# Mutating a nanobody against a YolD-like protein

A tyrosine at the very end of the target chain is the most distinctive residue of this site, which also takes in nearby strands, loops and short stretches of helix. The target is a YolD-like family protein from a Clostridiaceae bacterium, possibly just one domain of it, and the binder is a 118-residue nanobody.

Target sequence: MKLERLITKGVQQNIPIEIQILLWNMQNKLRKQQKEINYLQVYRLEAIQKHLQLIEHTAEQPFYQMSYYCVVENAVTEKVYIIETDYHTKLVETMLLASEY

Starting nanobody: QVQLVEYGGGSVQAGGYLRLSCVASGSISRITLMGWYRQAPGKERELVASIFSASGIIYADSVKGRFTISRDNAKNTVYLQMNSLKPEDTAVYYCAATVGRRKRLAYWGQGTQVTVSS

Here is the predicted structure of the unmutated complex.
Amino acid sequence: MKLERLITKGVQQNIPIEIQILLWNMQNKLRKQQKEINYLQVYRLEAIQKHLQLIEHTAEQPFYQMSYYCVVENAVTEKVYIIETDYHTKLVETMLLASEY
Amino acid sequence: QVQLVEYGGGSVQAGGYLRLSCVASGSISRITLMGWYRQAPGKERELVASIFSASGIIYADSVKGRFTISRDNAKNTVYLQMNSLKPEDTAVYYCAATVGRRKRLAYWGQGTQVTVSS
Repeated sequence: MKLERLITKGVQQNIPIEIQILLWNMQNKLRKQQKEINYLQVYRLEAIQKHLQLIEHTAEQPFYQMSYYCVVENAVTEKVYIIETDYHTKLVETMLLASEY
Repeated sequence: QVQLVEYGGGSVQAGGYLRLSCVASGSISRITLMGWYRQAPGKERELVASIFSASGIIYADSVKGRFTISRDNAKNTVYLQMNSLKPEDTAVYYCAATVGRRKRLAYWGQGTQVTVSS
């Protein structure tokens, strides 16, 4: 089954590309560690300083929790989801702001 | 259990416009994502536009600025306004809606033909 990845307009406008890449990498790490994952993956982004980003990745059923501090060009404070949808011939992961859901 | 019916397809000349609509019915609790996909002959089905319940919108690059997606959550209906149509927009357009608690599973309509002649 193919995996396709999409972002919403809100993510495109509000989440720097460097941070989008970090979130996709964290999603990849999750899929290597868990056979089945929850359709809803929660990424809490907190700007600690202008160049210091905290990212807290959580999910329920199955439980997952991972946090990273990263040096970035411009840190942001946002709540972001990655949502899995099964389209039968492919899986789609969509990155969106929690407020867009 | 979920039925999707598309309306509004047809034939137009290049530069024209069409408006598609799609109504979901049946076991439709918790529809969170609705959208439009299209499939031209010999090609894979591709995303045109999708919209989440609140405001999350995705457009394919090929339709940005020309197509507008919207939805009426109370009626479980999604719309696609297609302006400045080009021959390469010719395809069968499929409505999709996602439902489910533990997994978000997409349901498809039967499709509506859109033909744009030069």

Numbering runs sequentially along each chain, with no antibody scheme. No experiment backs these structures or binding outcomes; they are all predictions. A script chose the mutations, and each trial was built on and compared with the incumbent, the best design up to that point.

In the starting model, the binder's CDR2 lay against target L6, T8, K9, T94, L96, E100 and Y101. CDR3 formed backbone hydrogen bonds with target D86, while framework residues Y37 and W108 rested on target Y87.

## Trial 1: L33T and I58Y

Binder L33, in CDR1, only grazed target T85 and Y87, while I58, in CDR2, packed against target L6 and T8. The L33T/I58Y form was predicted to grip the target far less tightly.

No reliable pose emerged, so there were no new contacts to read. A tyrosine may have been too bulky beside L6, or the threonine may have left the nanobody's own packing incomplete.

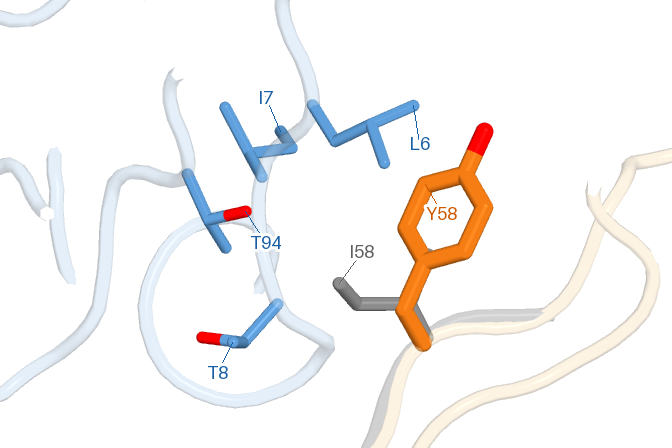
I58Y overlaid on the earlier design's pose near target L6, I7, T8 and T94, with the old side chain gray, the new one orange and target residues blue. Only one of the repeated predictions is pictured each time, with dashes for its possible hydrogen bonds; the text counts only contacts that most of the models share.

## Trial 2: L33D and I58M

The same binder positions changed: L33 at the edge of target T85 and Y87, and I58 on target L6 and T8. With L33D and I58M, the binder came out a much weaker predicted hit than the incumbent.

Again the complex could not be placed with confidence. Aspartate put a charge where a hydrophobic residue had been, and methionine lacks isoleucine's compact branching. Either could have been responsible.

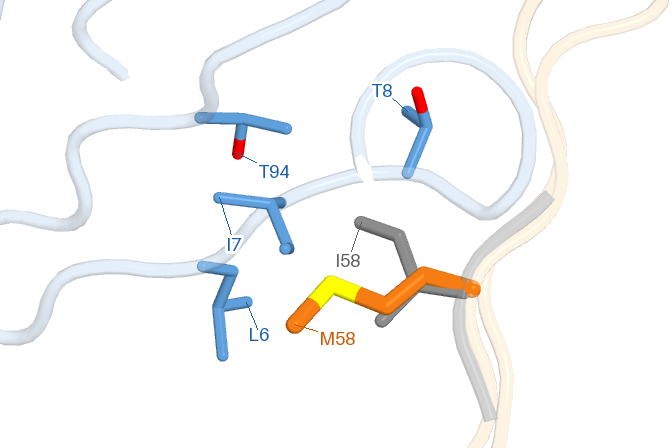
I58M overlaid on the earlier design's pose, with target L6, I7, T8 and T94.

## Trial 3: R104P and L105T

In CDR3, binder R104 leaned on target Y39 and T85 and hydrogen-bonded backbone to backbone with D86. Its neighbor L105 lay against target D86 and H88. Introducing R104P and L105T improved predicted binding, and this design became the incumbent.

P104 kept the Y39 contact and the D86 bond, whereas T105 hardly reached the target. Binder K103 gained packing and a salt bridge with D86, and binder A54 now met target Y101. Proline restricts the backbone and may have held the loop in a suitable shape, though its effect was not separated from the threonine's.

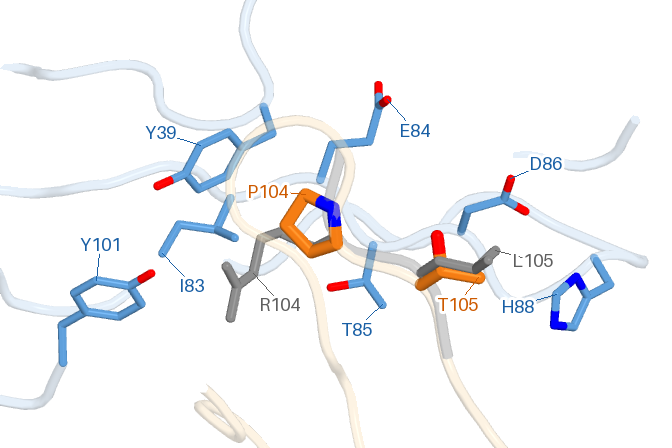
R104P and L105T near target Y39, T85, D86 and H88.

## Trial 4: F52L and R102T

Binder F52, in CDR2, sat among target T8, T94, L96 and Y101, and R102, in CDR3, hydrogen-bonded to target Q61. What F52L and R102T did to modelled binding was weaken it sharply.

The model gave no trustworthy pose. Leucine probably could not cover that largely nonpolar patch as a flat ring did, but the loss of the arginine may also have mattered.

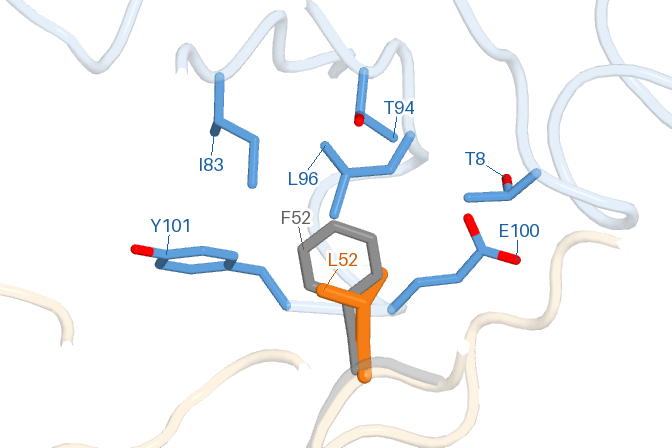
F52L with target T8, T94, L96 and Y101.

## Trial 5: S55R and T105Q

Binder S55, in CDR2, shared a backbone hydrogen bond with target E100, and T105 brushed target D86 and H88. For S55R with T105Q, predicted binding worsened greatly.

R55 lost the backbone bond and only skimmed S99 and E100. Q105 made no lasting contact, and binder K103 let go of D86. An arginine beside a glutamate looks attractive, but no salt bridge formed, and the long side chain may have prevented a close backbone approach.

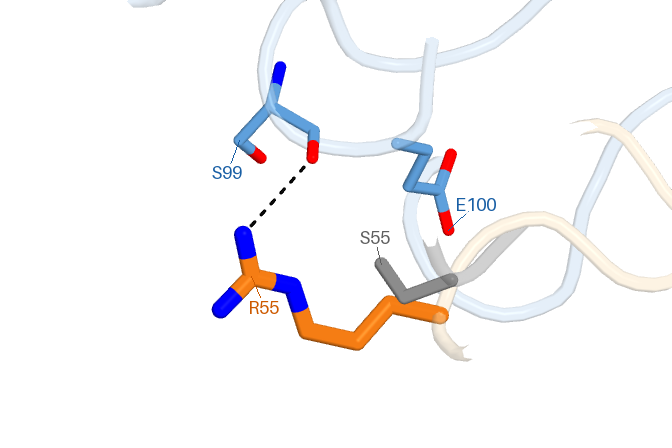
S55R beside target S99 and E100.

## Trial 6: F52Y and T105Y

Binder F52 spanned target T8, T94, L96 and Y101, while T105 lightly touched target D86 and H88. The F52Y/T105Y form was expected to hold the target much less tightly.

Y52 kept its other partners but lost T8, and Y105 settled against H88. Binder A54 lost Y101, and K103 lost its hold on D86. The added hydroxyl may have shifted the ring at 52, while the bulk at 105 may have displaced CDR3.

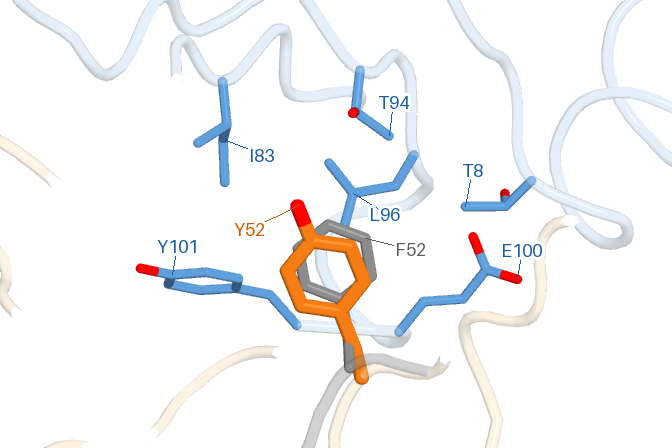
F52Y with target T8, T94, L96 and Y101.

## Trial 7: T98Y and T105Y

Binder T98, in CDR3, rested on target T85, and T105 sat at the fringe of target D86 and H88. Carrying T98Y and T105Y, the binder was a far weaker computed hit than the incumbent.

Y98 stayed on T85 and hydrogen-bonded to the backbone of E84 and D86, and Y105 packed on H88. However, binder P104 lost its backbone bond to D86, and K103 its packing and salt bridge there. The new contacts seem to have come at the expense of a more valuable loop arrangement.

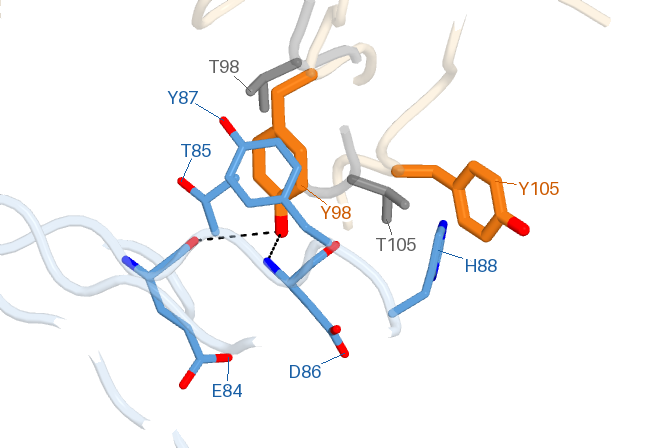
T98Y and T105Y along target E84, T85, D86, Y87 and H88.

## Trial 8: G56A and T98I

Binder G56, in CDR2, bonded through its backbone to target E100, and T98 lay on target T85. Introducing G56A and T98I brought a steep decline in predicted binding.

No dependable pose was found. Glycine can adopt backbone angles that are costly for other residues, so even a methyl group may have upset this turn. Isoleucine could also have crowded T85.

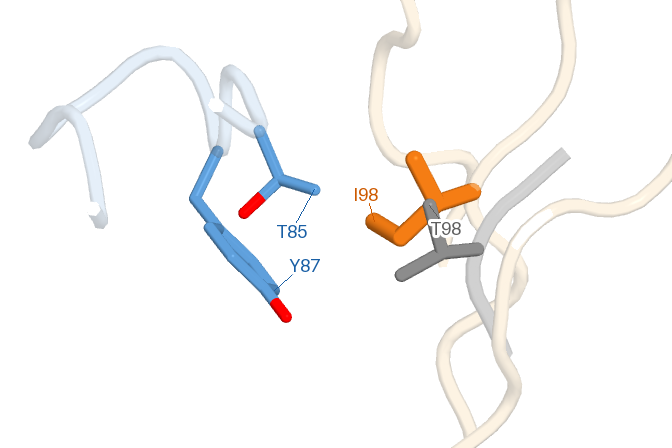
T98I near target T85 and Y87.

## Trial 9: F52Y and R101H

Binder F52 contacted target T8, T94, L96 and Y101, whereas binder R101, in CDR3, just reached target Y39. What F52Y and R101H did to computed binding was weaken it, plainly though less than in trial 6.

H101 remained marginal at Y39, and Y52 once more lost T8. That repeated loss suggested the patch preferred an unsubstituted ring, although F52Y was never tested alone.

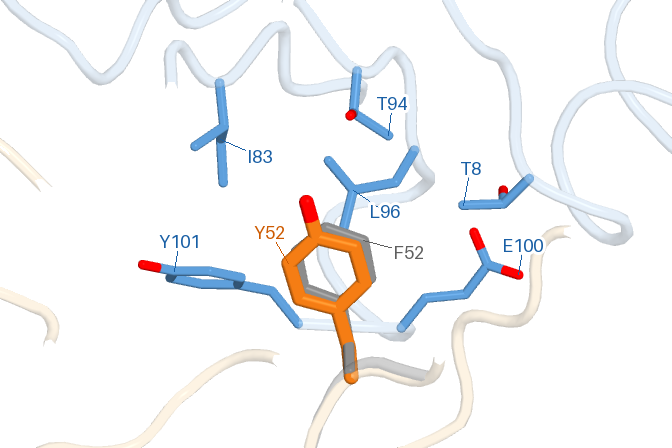
F52Y among target T8, T94, L96 and Y101.

## Trial 10: G56N and K103R

Binder G56 held its backbone bond to target E100, and K103 packed against target D86 and formed a salt bridge with it. With G56N and K103R, modelled binding worsened severely.

The pose was too uncertain to interpret. Arginine preserves lysine's charge, and both variants that replaced G56 lost a clear pose, so the glycine change was the likelier cause.

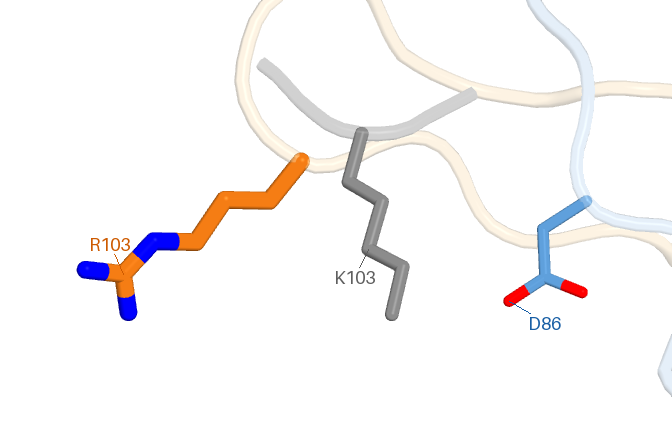
K103R overlaid on the earlier design's pose beside target D86.

## Trial 11: A54G and T98V

Binder A54, in CDR2, packed against target E100 and Y101, and T98 against target T85. The A54G/T98V form was predicted to grip the target more tightly and took over as the incumbent.

V98 stayed on T85, while G54 made only glancing contact with S99, E100 and Y101. The contacts do not explain the gain. Valine offers a nonpolar surface at about threonine's size, and glycine may have eased the turn, but neither was isolated.

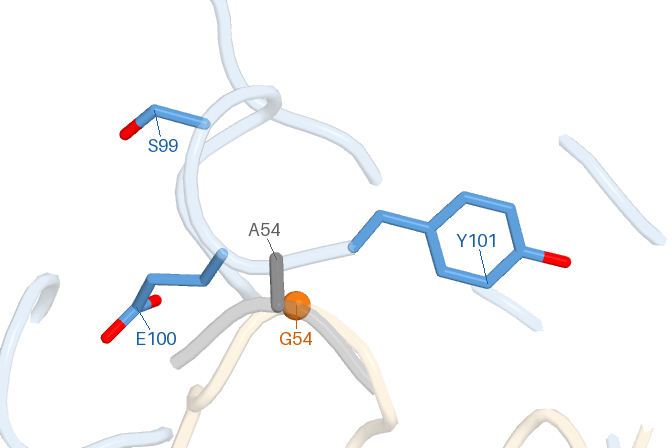
A54G near target S99, E100 and Y101.

## Trial 12: I28T and A106G

Binder I28, in CDR1, had no persistent target contact. A106, in CDR3, packed on target Y87 and made backbone hydrogen bonds to D86 and H88. With I28T and A106G, the binder was a weaker predicted hit than the incumbent.

T28 stayed clear of the target. G106 kept the D86 bond but lost Y87 and H88, and binder Y37 also lost its packing on Y87, although V98 gained some. The alanine methyl probably helped seat that ring.

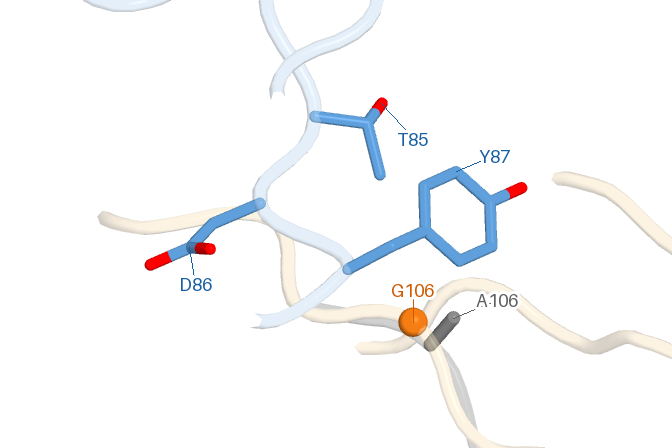
A106G beside target T85, D86 and Y87.

## Trial 13: R30G and A106G

Binder R30, in CDR1, grazed target Y101, and A106 engaged target D86, Y87 and H88. Introducing R30G and A106G produced a decline in expected binding.

G30 had no stable contact, and the changes around Y87 repeated those of trial 12. The same result with a different, peripheral partner mutation pointed to A106G as the likely cause.

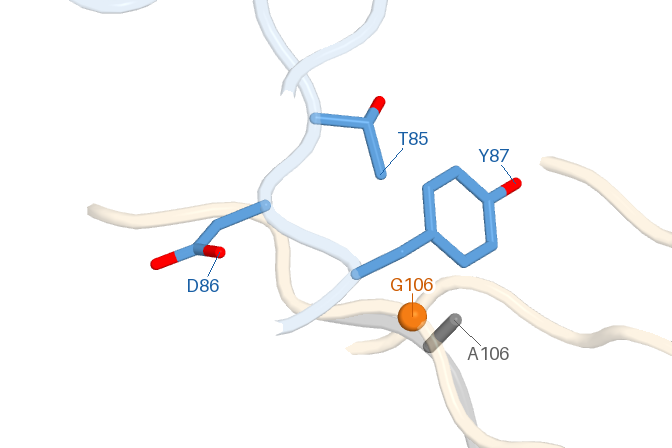
A106G with target T85, D86 and Y87.

## Trial 14: G100L and K103R

Neither binder G100 nor K103, both in CDR3, touched the target consistently in this incumbent, where the lysine's earlier salt bridge was absent. What G100L and K103R did to predicted binding was leave it about as it was, so the incumbent stayed.

L100 packed on target Y39, R103 packed on Y39 and D86 and formed a salt bridge with D86, and binder P104 reached T85. These extra contacts brought no clear benefit, perhaps because replacing the glycine strained the loop.

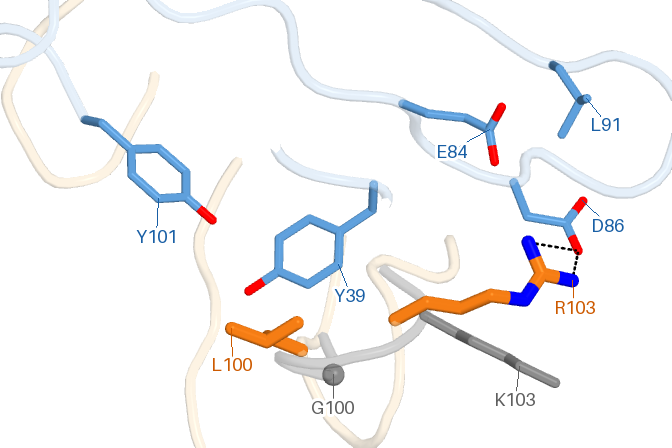
G100L and K103R near target Y39, E84 and D86.

## Trial 15: S55G and K103R

Binder S55 by now only brushed target E100, and K103 still lacked a steady partner. For S55G with K103R, computed binding improved, making this design the incumbent.

G55 restored the backbone bond to E100, and R103 formed a salt bridge with target D86. Glycine plausibly let CDR2 approach more closely. K103R had appeared in a poorer design and an unchanged one too, so its own contribution remained uncertain.

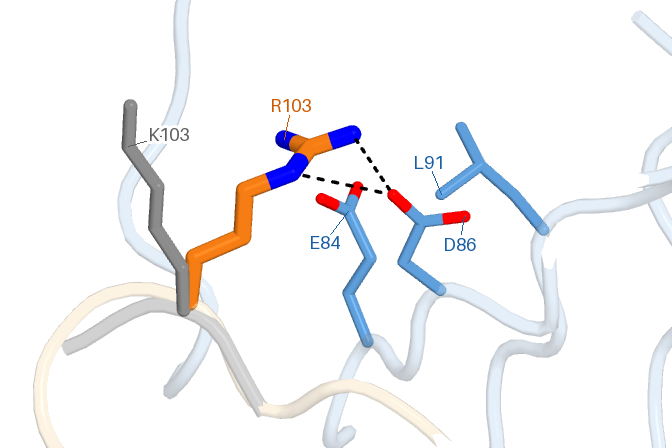
K103R near target E84, D86 and L91.

## Trial 16: T32Y and G55Y

Binder T32, in CDR1, lay against target Y101, and G55 bonded to the backbone of target E100. The T32Y/G55Y form was predicted to grip the target far less tightly.

Y32 still packed on Y101, but Y55 lost the bond and scarcely met E100. This echoed S55R and suggested that large side chains fit poorly at 55, though Y32 may have contributed.

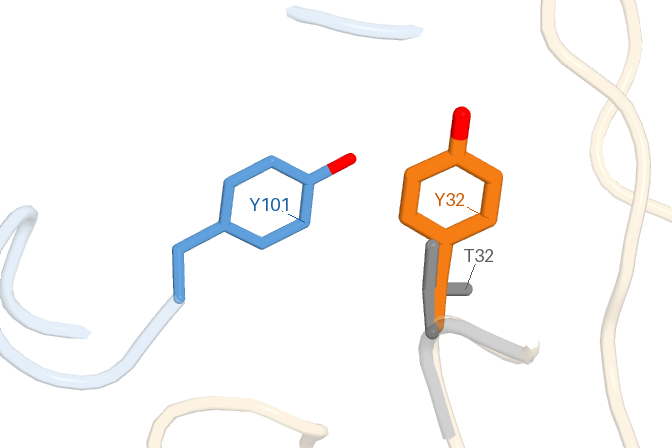
T32Y beside target Y101.

## The final design

The best design came from trial 15 and carried A54G, S55G, T98V, K103R, R104P and L105T. It had a confidently modelled interface and was predicted to bind far better than the start.

Final nanobody: QVQLVEYGGGSVQAGGYLRLSCVASGSISRITLMGWYRQAPGKERELVASIFSGGGIIYADSVKGRFTISRDNAKNTVYLQMNSLKPEDTAVYYCAAVVGRRRPTAYWGQGTQVTVSS

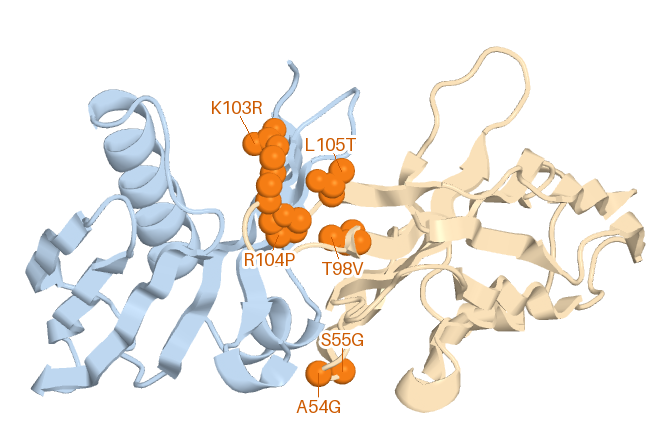
The whole final complex, with the target pale blue, the binder pale orange and side chains that differ from the start as orange spheres.

## What this target wants from a binder

The predictions favored close backbone pairing supported by well-fitted nonpolar side chains, with the caution that every mutation was tested in a pair. In CDR2, that meant phenylalanine at binder 52 over target T8, T94, L96 and Y101, and glycines at 54 to 56, with 55 and 56 bonding to target E100. Binder I57 and Y59 held target K9, while L47 and I58 covered target L6.

In CDR3, the models favored backbone bonds to target D86 from P104 and A106, with R103 supplying a complementary charge. A compact valine at 98 suited target T85, and a modest threonine suited position 105. Target Y87 was best served by the A106 methyl together with framework Y37 and W108.

The predictions argued against bulk at binder 55 or 105, tyrosine at 98, glycine at 106, and replacing F52, G56 or the L33/I58 pair. Added contacts were no help when they came with the loss of backbone bonds to target D86 or E100.